Biochemist: How can a nanobody cover a greasy patch while accommodating the charged side chains around it? That is the problem at this site on thiamine phosphate synthase from Kordiimonadales.

The target is: MVKPFTPVRHQICRRAGVCVAVYIADRGRGADPLSIIRHLPAGAFVLYRDYDAVDRAAYARGLASACRKRHLPLIVAGDARLARAVKADGLHLPEYQLYRRPASWRGLLTAATHSRRALHFARLRGVDLALVSPVFETRSHPGARTLGVHRLARLVRGAGVRFAALGGVKKANAGRLRGLPLAAIAMMDGWN

The starting nanobody is: QVQLAESGGGLVQPGGSLRLSCSASGGTSRITVMGWYRQAPGKQRELVASILIPFNGITNYADSVKGRFTISRDNVEKRVYLEMNNLKPEDTAVYYCNARTSEGEYWGQGTQVTVSS

Here is the predicted structure of the unmutated complex.
């Protein structure tokens, strides 16, 4: 029947030493999320960003339906009303929303964090999972300053909130994350 | 519309073990987080442990219980367990099961845990 625990089966997760993975769905930065979720491993989170899409609400409804059929948890970014409208499992706060009045939201809560201050606010706001970025260099942000393993370790030490590594995580570098107290990894690419 | 029922509390000697169970009924398909809180006399209710229900493997523990307590779940019966080992007098409290959905937060009636010689 239903299993008590099903780790995400993905080579990148194994290399990083975690069993939880988040797919960052954003049409402006990658392949069509509807195409990708057909092949996501069981138990993967889908985090829908797509902030600038003119059809955001309509697309979110279709994505939510597809996630429900695949039994994939859905997190909607930035808009608690949209998250409720599509019956998402979670709400994701872009970093600037950590510093504002919290939305009225009691479900799963995640947040984008890029600093020690953001991690502190994530803890105070009751964030269940903080996405810490950017860890490694990506094609979408060439030349951007990244944390690397050492700065990531220093940043999250004593933060008091569970975190996922985001930004440039791939097969070749995932093993470098082993030993950090990661709760998850988050990726936009690398799912097929 | 979620109802929570705790069981497994009791009196135990220091160093002993207990296993708490929480069952959920009603609109349980929308539960995203379950956990345990505790409240000792004269203190505020505090998080003990939580687990993300649709997202296997993400657990959270209060620092005071890390390494001694383990939260786990059984998806078939919508149960969450708290295994409490090496219990100390400081763990004496009423333990509450908690469930969160996007629309609300739900609590059980509590179960007493007393650690005393």
């Amino acid at each position: 029947m239903v299993k008590p625990f099903t780790p995400v089966r993905h080579q990148i997760c194994r290399r990083a030493g975690v069993c939880v993975a988040v797919y960052i769905a954003d049409r402006g930065r990658g392949a069509d999320p509807l195409s990708i979720i057909r092949h996501l491993p069981a138990g993967a989170f889908v985090l829908y960003r797509d902030y600038d899409a003119v059809d955001r609400a309509a697309y979110a409804r279709g994505l939510a339906s597809a996630c429900r059929k695949r039994h994939l948890p859905l997190i909607v970014a930035g808009d608690a009303r949209l998250a409720r409208a599509v019956k998402a499992d979670g709400l994701h706060l872009p970093e600037y929303q950590l510093y504002r009045r919290p939305a009225s939201w009691r479900g799963l809560l995640t947040a984008a964090t890029h600093s020690r201050r953001a991690l502190h606010f994530a803890r105070l706001r009751g964030v269940d999972l903080a996405l810490v970025s950017p860890v490694f260099e990506t094609r979408s942000h060439p030349g951007a300053r990244t944390l690397g393993v050492h700065r990531l370790a220093r940043l999250v030490r004593g933060a008091g909130v569970r975190f996922a590594a985001l930004g440039g995580v791939k097969k070749a570098n995932a093993g470098r994350l082993r030993g950090l107290p990661l709760a998850a990894i988050a990726m936009m690419d690398g799912w097929n | 519309q979620v109802q929570l029922a705790e069981s497994g509390g009791g009196l135990v000697q220091p160093g002993g073990s207990l296993r708490l169970s929480c069952s959920a009924s009603g609109g349980t398909s929308r539960i995203t987080v379950m956990g345990w809180y505790r409240q000792a006399p004269g203190k505020q209710r505090e998080l003990v442990a939580s687990i993300l229900i649709p997202f296997n493997g993400i657990t959270n523990y209060a620092d005071s219980v890390k390494g001694r307590f383990t939260i786990s779940r059984d998806n078939v019966e919508k149960r969450v367990y708290l295994e409490m080992n090496n219990l100390k007098p400081e763990d004496t409290a009423v333990y509450y099961c908690n469930a969160r959905t996007s629309e609300g937060e739900y609590w059980g009636q509590g179960t007493q845990v007393t650690v005393s010689s």

Structural biologist: Burying hydrocarbon usually helps, while burying an unpaired charge is costly. All structures and binding effects here are computed and would need experimental confirmation. Numbering runs sequentially along each chain, without an antibody scheme, and each variant is compared with its parent, the best design so far.

Biochemist: What does the binder's phenylalanine 55 to glutamine do?

Structural biologist: This CDR2 ring rests against the target's Phe45 and Leu108. Computed binding goes down. No reliable arrangement emerges, probably because a polar amide is a poor partner for those hydrophobic strand residues.

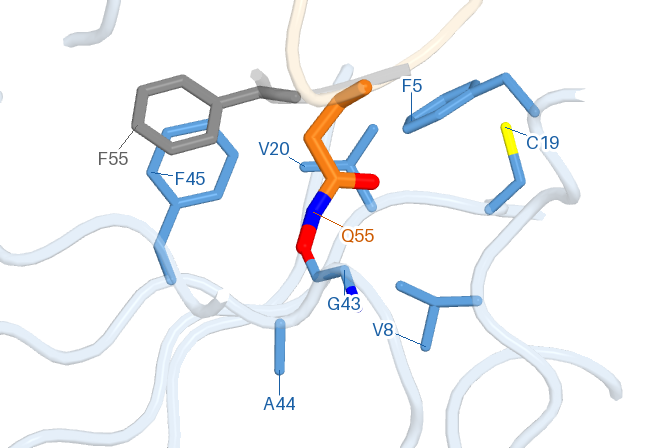
Phenylalanine 55 to glutamine, with the old side chain gray, the new one orange, and target residues, including Val20 and Phe45, blue. Each close-up shows one of several predicted models, with close polar atoms joined by dashes; some don't hold up in repeat predictions, and the text doesn't count them.

Biochemist: And threonine 59 to glutamine, also in CDR2?

Structural biologist: Thr59 hydrogen-bonds through its backbone to the target's Arg162. Predicted binding is weaker, and the placement is uncertain. Glutamine has the same backbone, so that contact doesn't explain the loss.

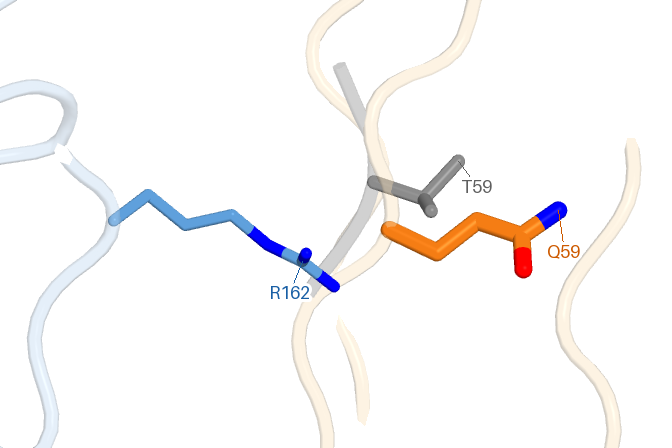
Threonine 59 to glutamine, beside target Arg162.

Biochemist: What about asparagine 56 to methionine with glycine 57 to tryptophan?

Structural biologist: Asn56 touches target Phe5 and Thr6, hydrogen-bonding to the latter's backbone, while Gly57 grazes Phe5. The pair is computed to be unfavorable. With no dependable structure, a lost hydrogen bond and crowding by tryptophan both remain possible.

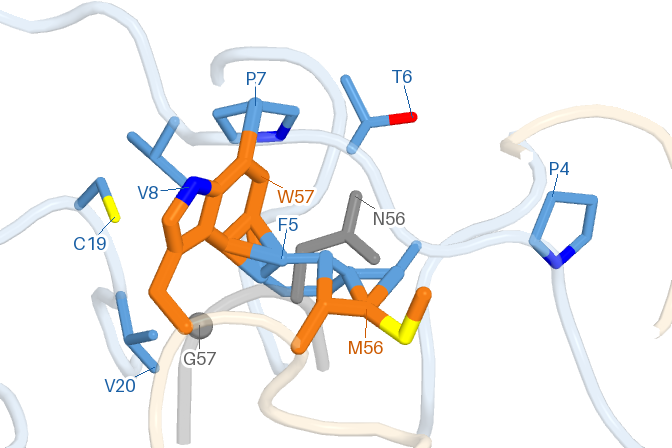
Asparagine 56 to methionine and glycine 57 to tryptophan, near target Phe5 and Thr6.

Biochemist: Proline 54 to serine with isoleucine 58 to methionine?

Structural biologist: Pro54 meets the target's Pro73, and Ile58 its Val20, Arg162 and Ala183. Computed binding goes down, and the complex is poorly defined. Both replacements add flexibility, which may loosen CDR2.

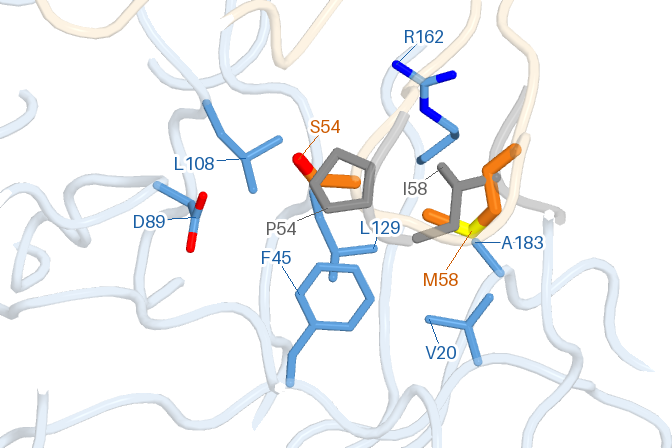
Proline 54 to serine and isoleucine 58 to methionine, near target Val20, Phe45 and Arg162.

Biochemist: In CDR1, how does serine 29 to phenylalanine fare?

Structural biologist: Ser29 has no consistent partner. Computed binding goes up, and this variant becomes the parent. The ring lies against target Lys87, plausibly using the hydrocarbon stretch of the lysine as a packing surface.

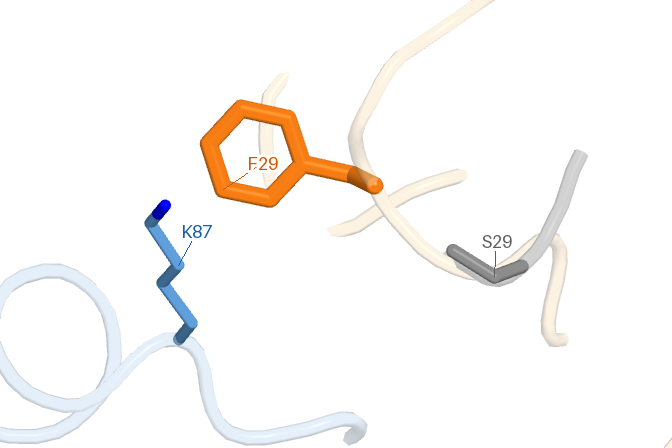
Serine 29 to phenylalanine by target Lys87, with the old binder overlaid on the new pose.

Biochemist: Next door, arginine 30 to tyrosine?

Structural biologist: In this parent, Arg30 forms a salt bridge with target Asp89. Predicted binding is much weaker, with no convincing placement. Tyrosine gives up the charge, and its rigid ring presumably finds no compensating fit.

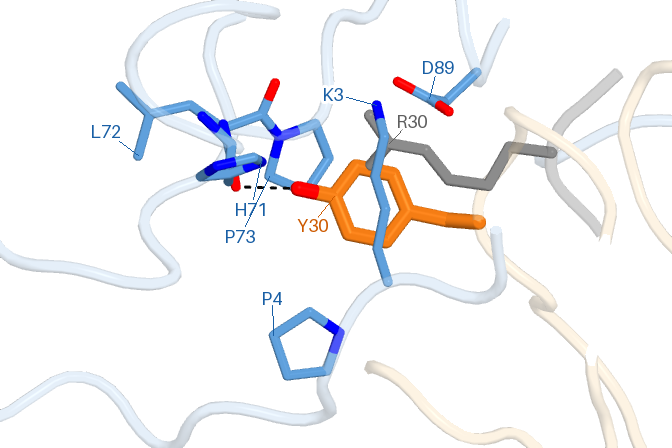
Arginine 30 to tyrosine, near target Pro73 and Asp89.

Biochemist: And arginine 30 to methionine with glutamate 103 to glycine?

Structural biologist: Arg30 has that salt bridge, while Glu103 in CDR3 only brushes target Arg84. The combination is computed to be favorable, and both replacements carry forward. Met30 nestles among the target's Lys3, Phe45, Pro73, Asp89 and Leu108, with its backbone hydrogen-bonded to Asp89; Gly103 makes no lasting contact.

The binder also shifts. It loses some packing at Thr32, Leu52 and Pro54, but its Gly26 and Gly27 gain backbone hydrogen bonds to target Val2 and Met1. A flexible nonpolar chain seems to suit position 30, although removing the glutamate may contribute too.

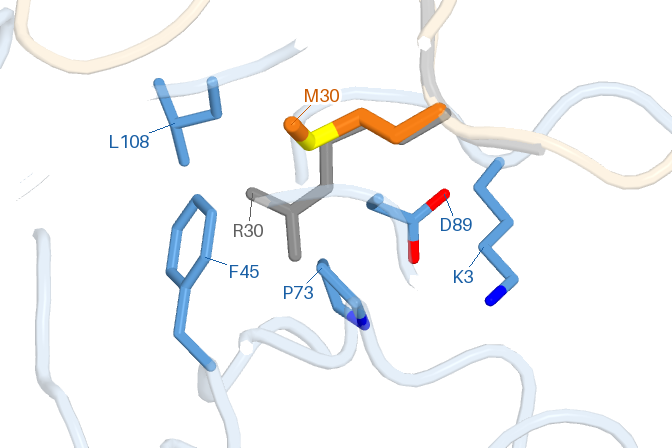
Arginine 30 to methionine among target Phe45, Pro73 and Leu108, with the old binder overlaid on the new pose.

Biochemist: What happens with isoleucine 31 to asparagine?

Structural biologist: Ile31 in CDR1 leans on the target's Val2. Computed binding drops sharply. No clear binding mode remains, suggesting that this nonpolar contact helps hold the target's N-terminal segment.

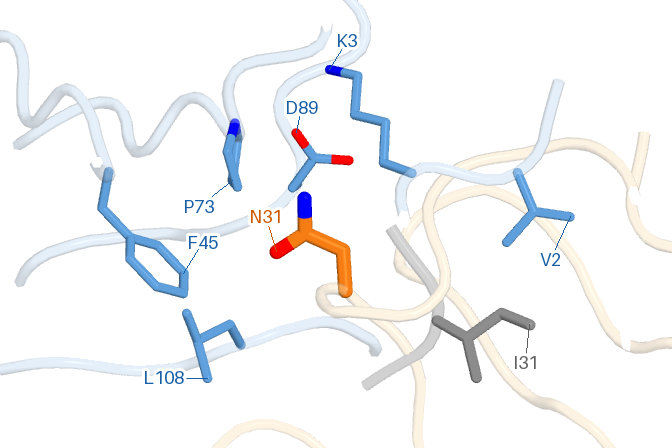
Isoleucine 31 to asparagine, overlaid on the parent's pose near target Val2 and Lys3.

Biochemist: Phenylalanine 29 to aspartate with methionine 30 to aspartate?

Structural biologist: Phe29 covers target Lys87 and Ala88, and Met30 occupies its niche by Phe45. Predicted binding is far weaker. Neither aspartate finds a steady partner, and the binder shifts, losing the backbone bonds to the target's N-terminus. Lost packing and repulsion from target Asp89 are likely causes.

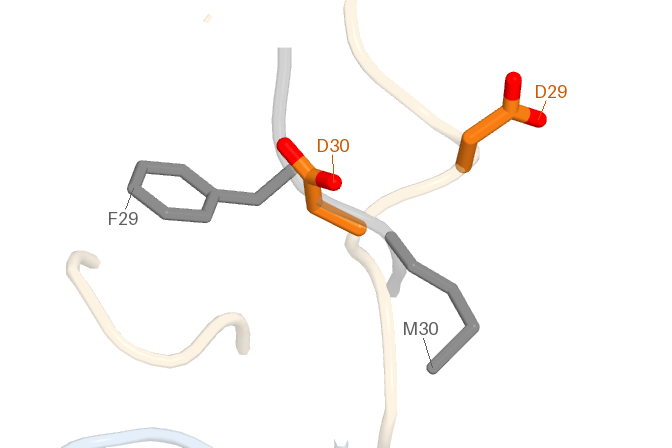
Phenylalanine 29 to aspartate and methionine 30 to aspartate, with the old binder overlaid on the new pose.

Biochemist: How about isoleucine 31 to alanine with serine 102 to threonine?

Structural biologist: Ile31 touches target Val2. Ser102 in CDR3 hydrogen-bonds to the target's Ala88 backbone and fits against its Asp89 and Trp105. This variant is computed to be strongly unfavorable and has no settled placement. Alanine may be too short, threonine's extra methyl may crowd the site, or both.

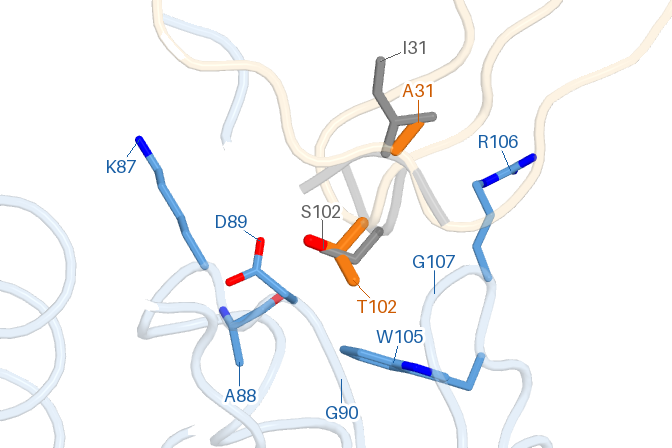
Isoleucine 31 to alanine and serine 102 to threonine, overlaid on the parent's pose with target Ala88, Asp89 and Trp105.

Biochemist: Back in CDR2, asparagine 56 to arginine?

Structural biologist: Asn56 no longer has a regular contact in this parent. Computed binding goes down. The arginine merely skims target Cys19, and the contacts offer no clear explanation.

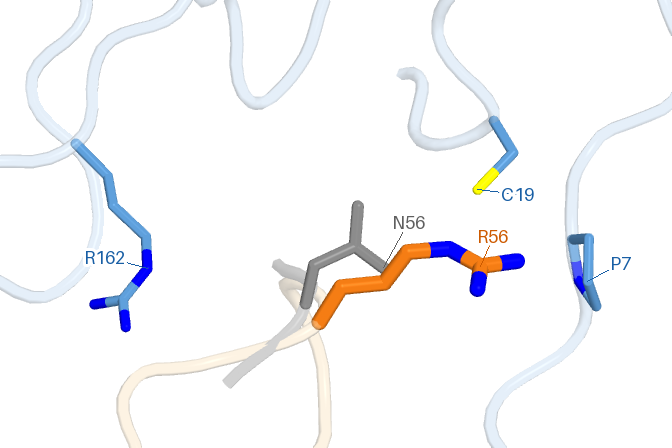
Asparagine 56 to arginine, near target Pro7, Cys19 and Arg162.

Biochemist: And phenylalanine 55 to tyrosine?

Structural biologist: Phe55 now sits among the target's Val20, Phe45, Leu108, Asp128 and Leu129. Predicted binding is much weaker, without a trustworthy structure. As with glutamine here, the likely trouble is a polar group in mostly hydrophobic surroundings.

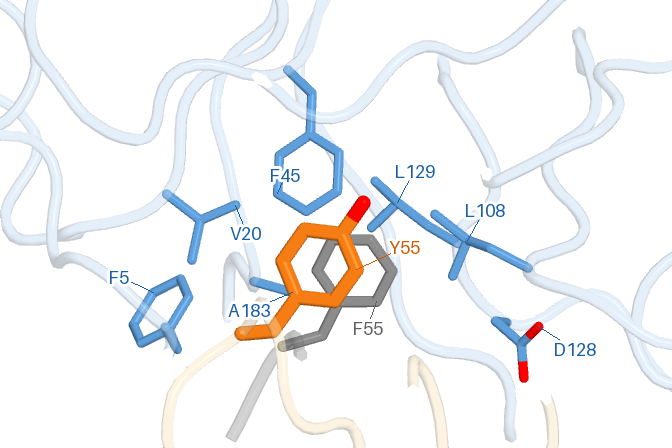
Phenylalanine 55 to tyrosine, among target Val20, Phe45, Leu108 and Leu129.

Biochemist: What of glycine 57 to aspartate with isoleucine 58 to valine?

Structural biologist: Gly57 lightly touches target Arg162, and Ile58 rests against it. Predicted binding is stronger, so both replacements join the parent. Asp57 forms a salt bridge with Arg162, Val58 has no persistent contact, and Phe55 gains target Ala183, though some packing on target Val2 and Phe5 disappears. Charge pairing is a plausible reason, but neither replacement appears alone.

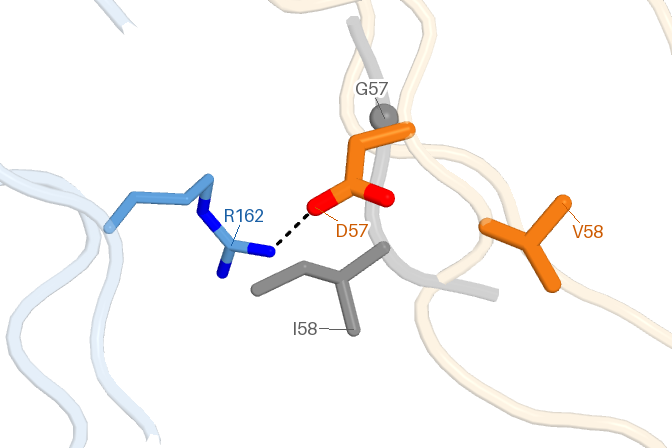
Glycine 57 to aspartate and isoleucine 58 to valine, beside target Arg162.

Biochemist: Threonine 32 to isoleucine with serine 102 to tyrosine?

Structural biologist: Thr32 in CDR1 contacts target Leu108, and Ser102 still bonds to target Ala88. Computed binding falls steeply, leaving the geometry uncertain. Tyrosine may be too large for serine's place, although isoleucine could share the blame.

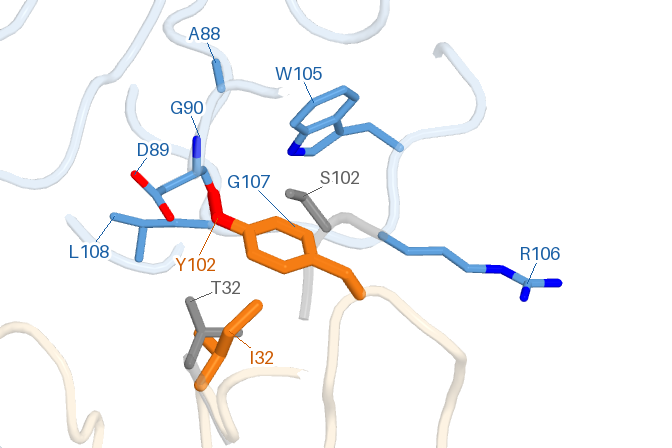
Threonine 32 to isoleucine and serine 102 to tyrosine, near target Ala88, Trp105 and Leu108.

Biochemist: And methionine 30 to arginine with proline 54 to valine?

Structural biologist: Met30 touches the target's Lys3, Phe45, Pro73 and Asp89, and Pro54 its Phe5 and Phe45. The pair is computed to be highly unfavorable. Arg30 regains the salt bridge to Asp89 and Val54 meets target Phe45 and Leu108, but the binder moves and loses its backbone bonds to target Met1 and Val2. The salt bridge apparently cannot make up for what is lost.

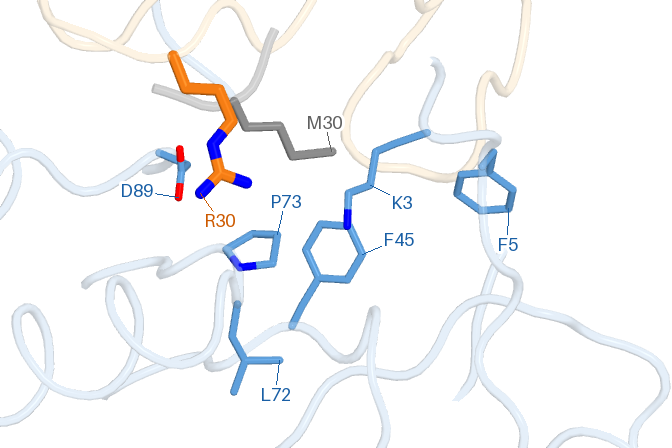
Methionine 30 to arginine, near target Phe45, Pro73 and Asp89.

Biochemist: Phenylalanine 29 to proline with serine 102 to asparagine?

Structural biologist: Both original residues engage one target loop, Phe29 at Lys87 and Ala88, Ser102 at Ala88 and Asp89. Predicted binding is far weaker, and no reliable complex forms. Proline may distort CDR1 while removing the aromatic contact, and asparagine may not reproduce serine's hydrogen bond.

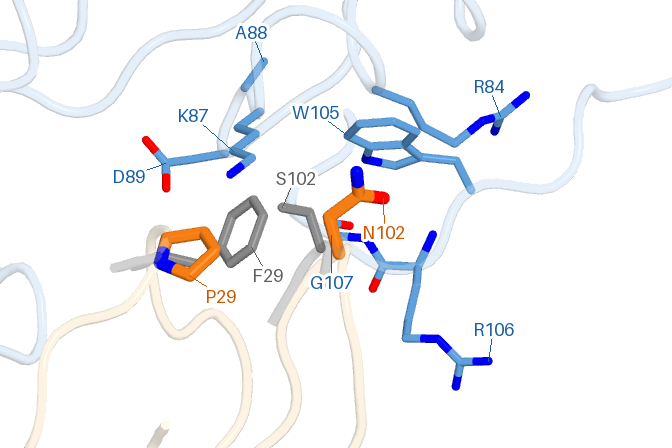
Phenylalanine 29 to proline and serine 102 to asparagine, overlaid on the parent's pose near target Lys87, Ala88 and Asp89.

Biochemist: What does isoleucine 53 to valine do?

Structural biologist: Ile53 in CDR2 just grazes target Phe5. Computed binding goes up, and the valine is kept. Its own contact is equally marginal, but the binder's framework residues Arg73 and Asn75 now reach Phe5, while Phe55 loses target Asp128. The benefit may be indirect, with the smaller side chain letting the framework approach.

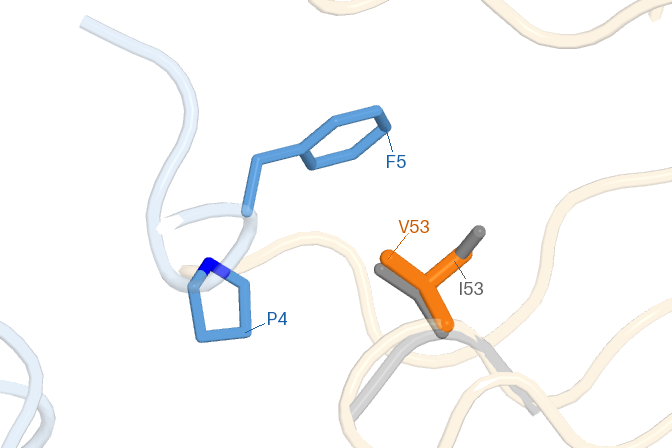
Isoleucine 53 to valine, near target Pro4 and Phe5.

Biochemist: In CDR3, threonine 101 to serine with glycine 104 to aspartate?

Structural biologist: Both original residues brush target Arg106, and Thr101 also skims Gly107. Computed binding goes down sharply, with no well-defined arrangement. Such faint contacts don't explain it; a change in loop shape might.

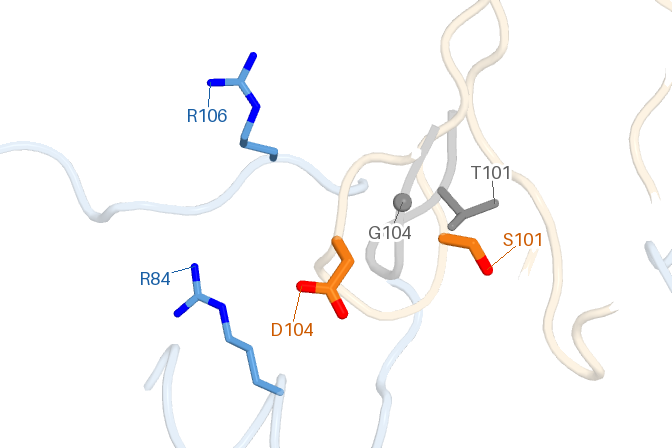
Threonine 101 to serine and glycine 104 to aspartate, near target Arg84 and Arg106.

Biochemist: Which design comes out best overall?

Structural biologist: The one carrying Phe29, Met30, Val53, Asp57, Val58 and Gly103. Its predicted binding is far stronger than the starting nanobody's, and its interface is modelled with confidence.

Its sequence is: QVQLAESGGGLVQPGGSLRLSCSASGGTFMITVMGWYRQAPGKQRELVASILVPFNDVTNYADSVKGRFTISRDNVEKRVYLEMNNLKPEDTAVYYCNARTSGGEYWGQGTQVTVSS

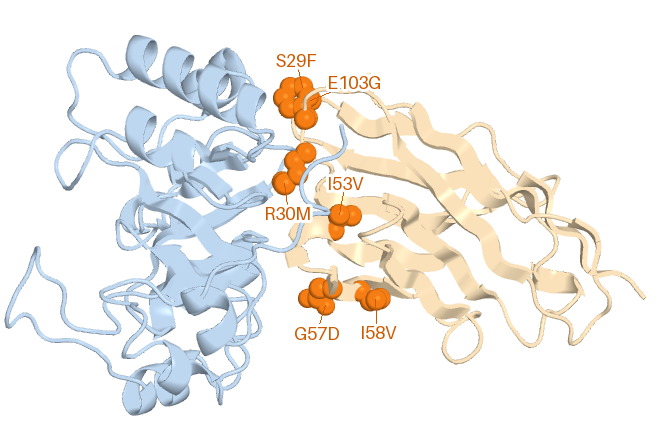
The final complex, with the target pale blue, the binder pale orange, and side chains that differ from the start as orange spheres.

Biochemist: So what does this target want from a binder?

Structural biologist: The predictions favor a nonpolar center with well-placed polar contacts around it. In CDR1, that means an aromatic ring at 29 against target Lys87 and Ala88, a flexible hydrophobic chain at 30 by Phe45, Pro73 and Leu108, and isoleucine at 31 against Val2. In CDR2, they favor phenylalanine at 55 by target Val20 and Leu129, the smaller valine at 53, and aspartate at 57 facing Arg162, alongside valine at 58. In CDR3, Arg100 and the small Ser102 hydrogen-bond to the target's backbone, though every replacement at 102 comes with a second change.

They argue against polar groups at 31 or 55, paired acids at 29 and 30, tyrosine at 30, and probably extra bulk at 102. They also counsel care at 101 and 104, where even residues that hardly meet the target can matter.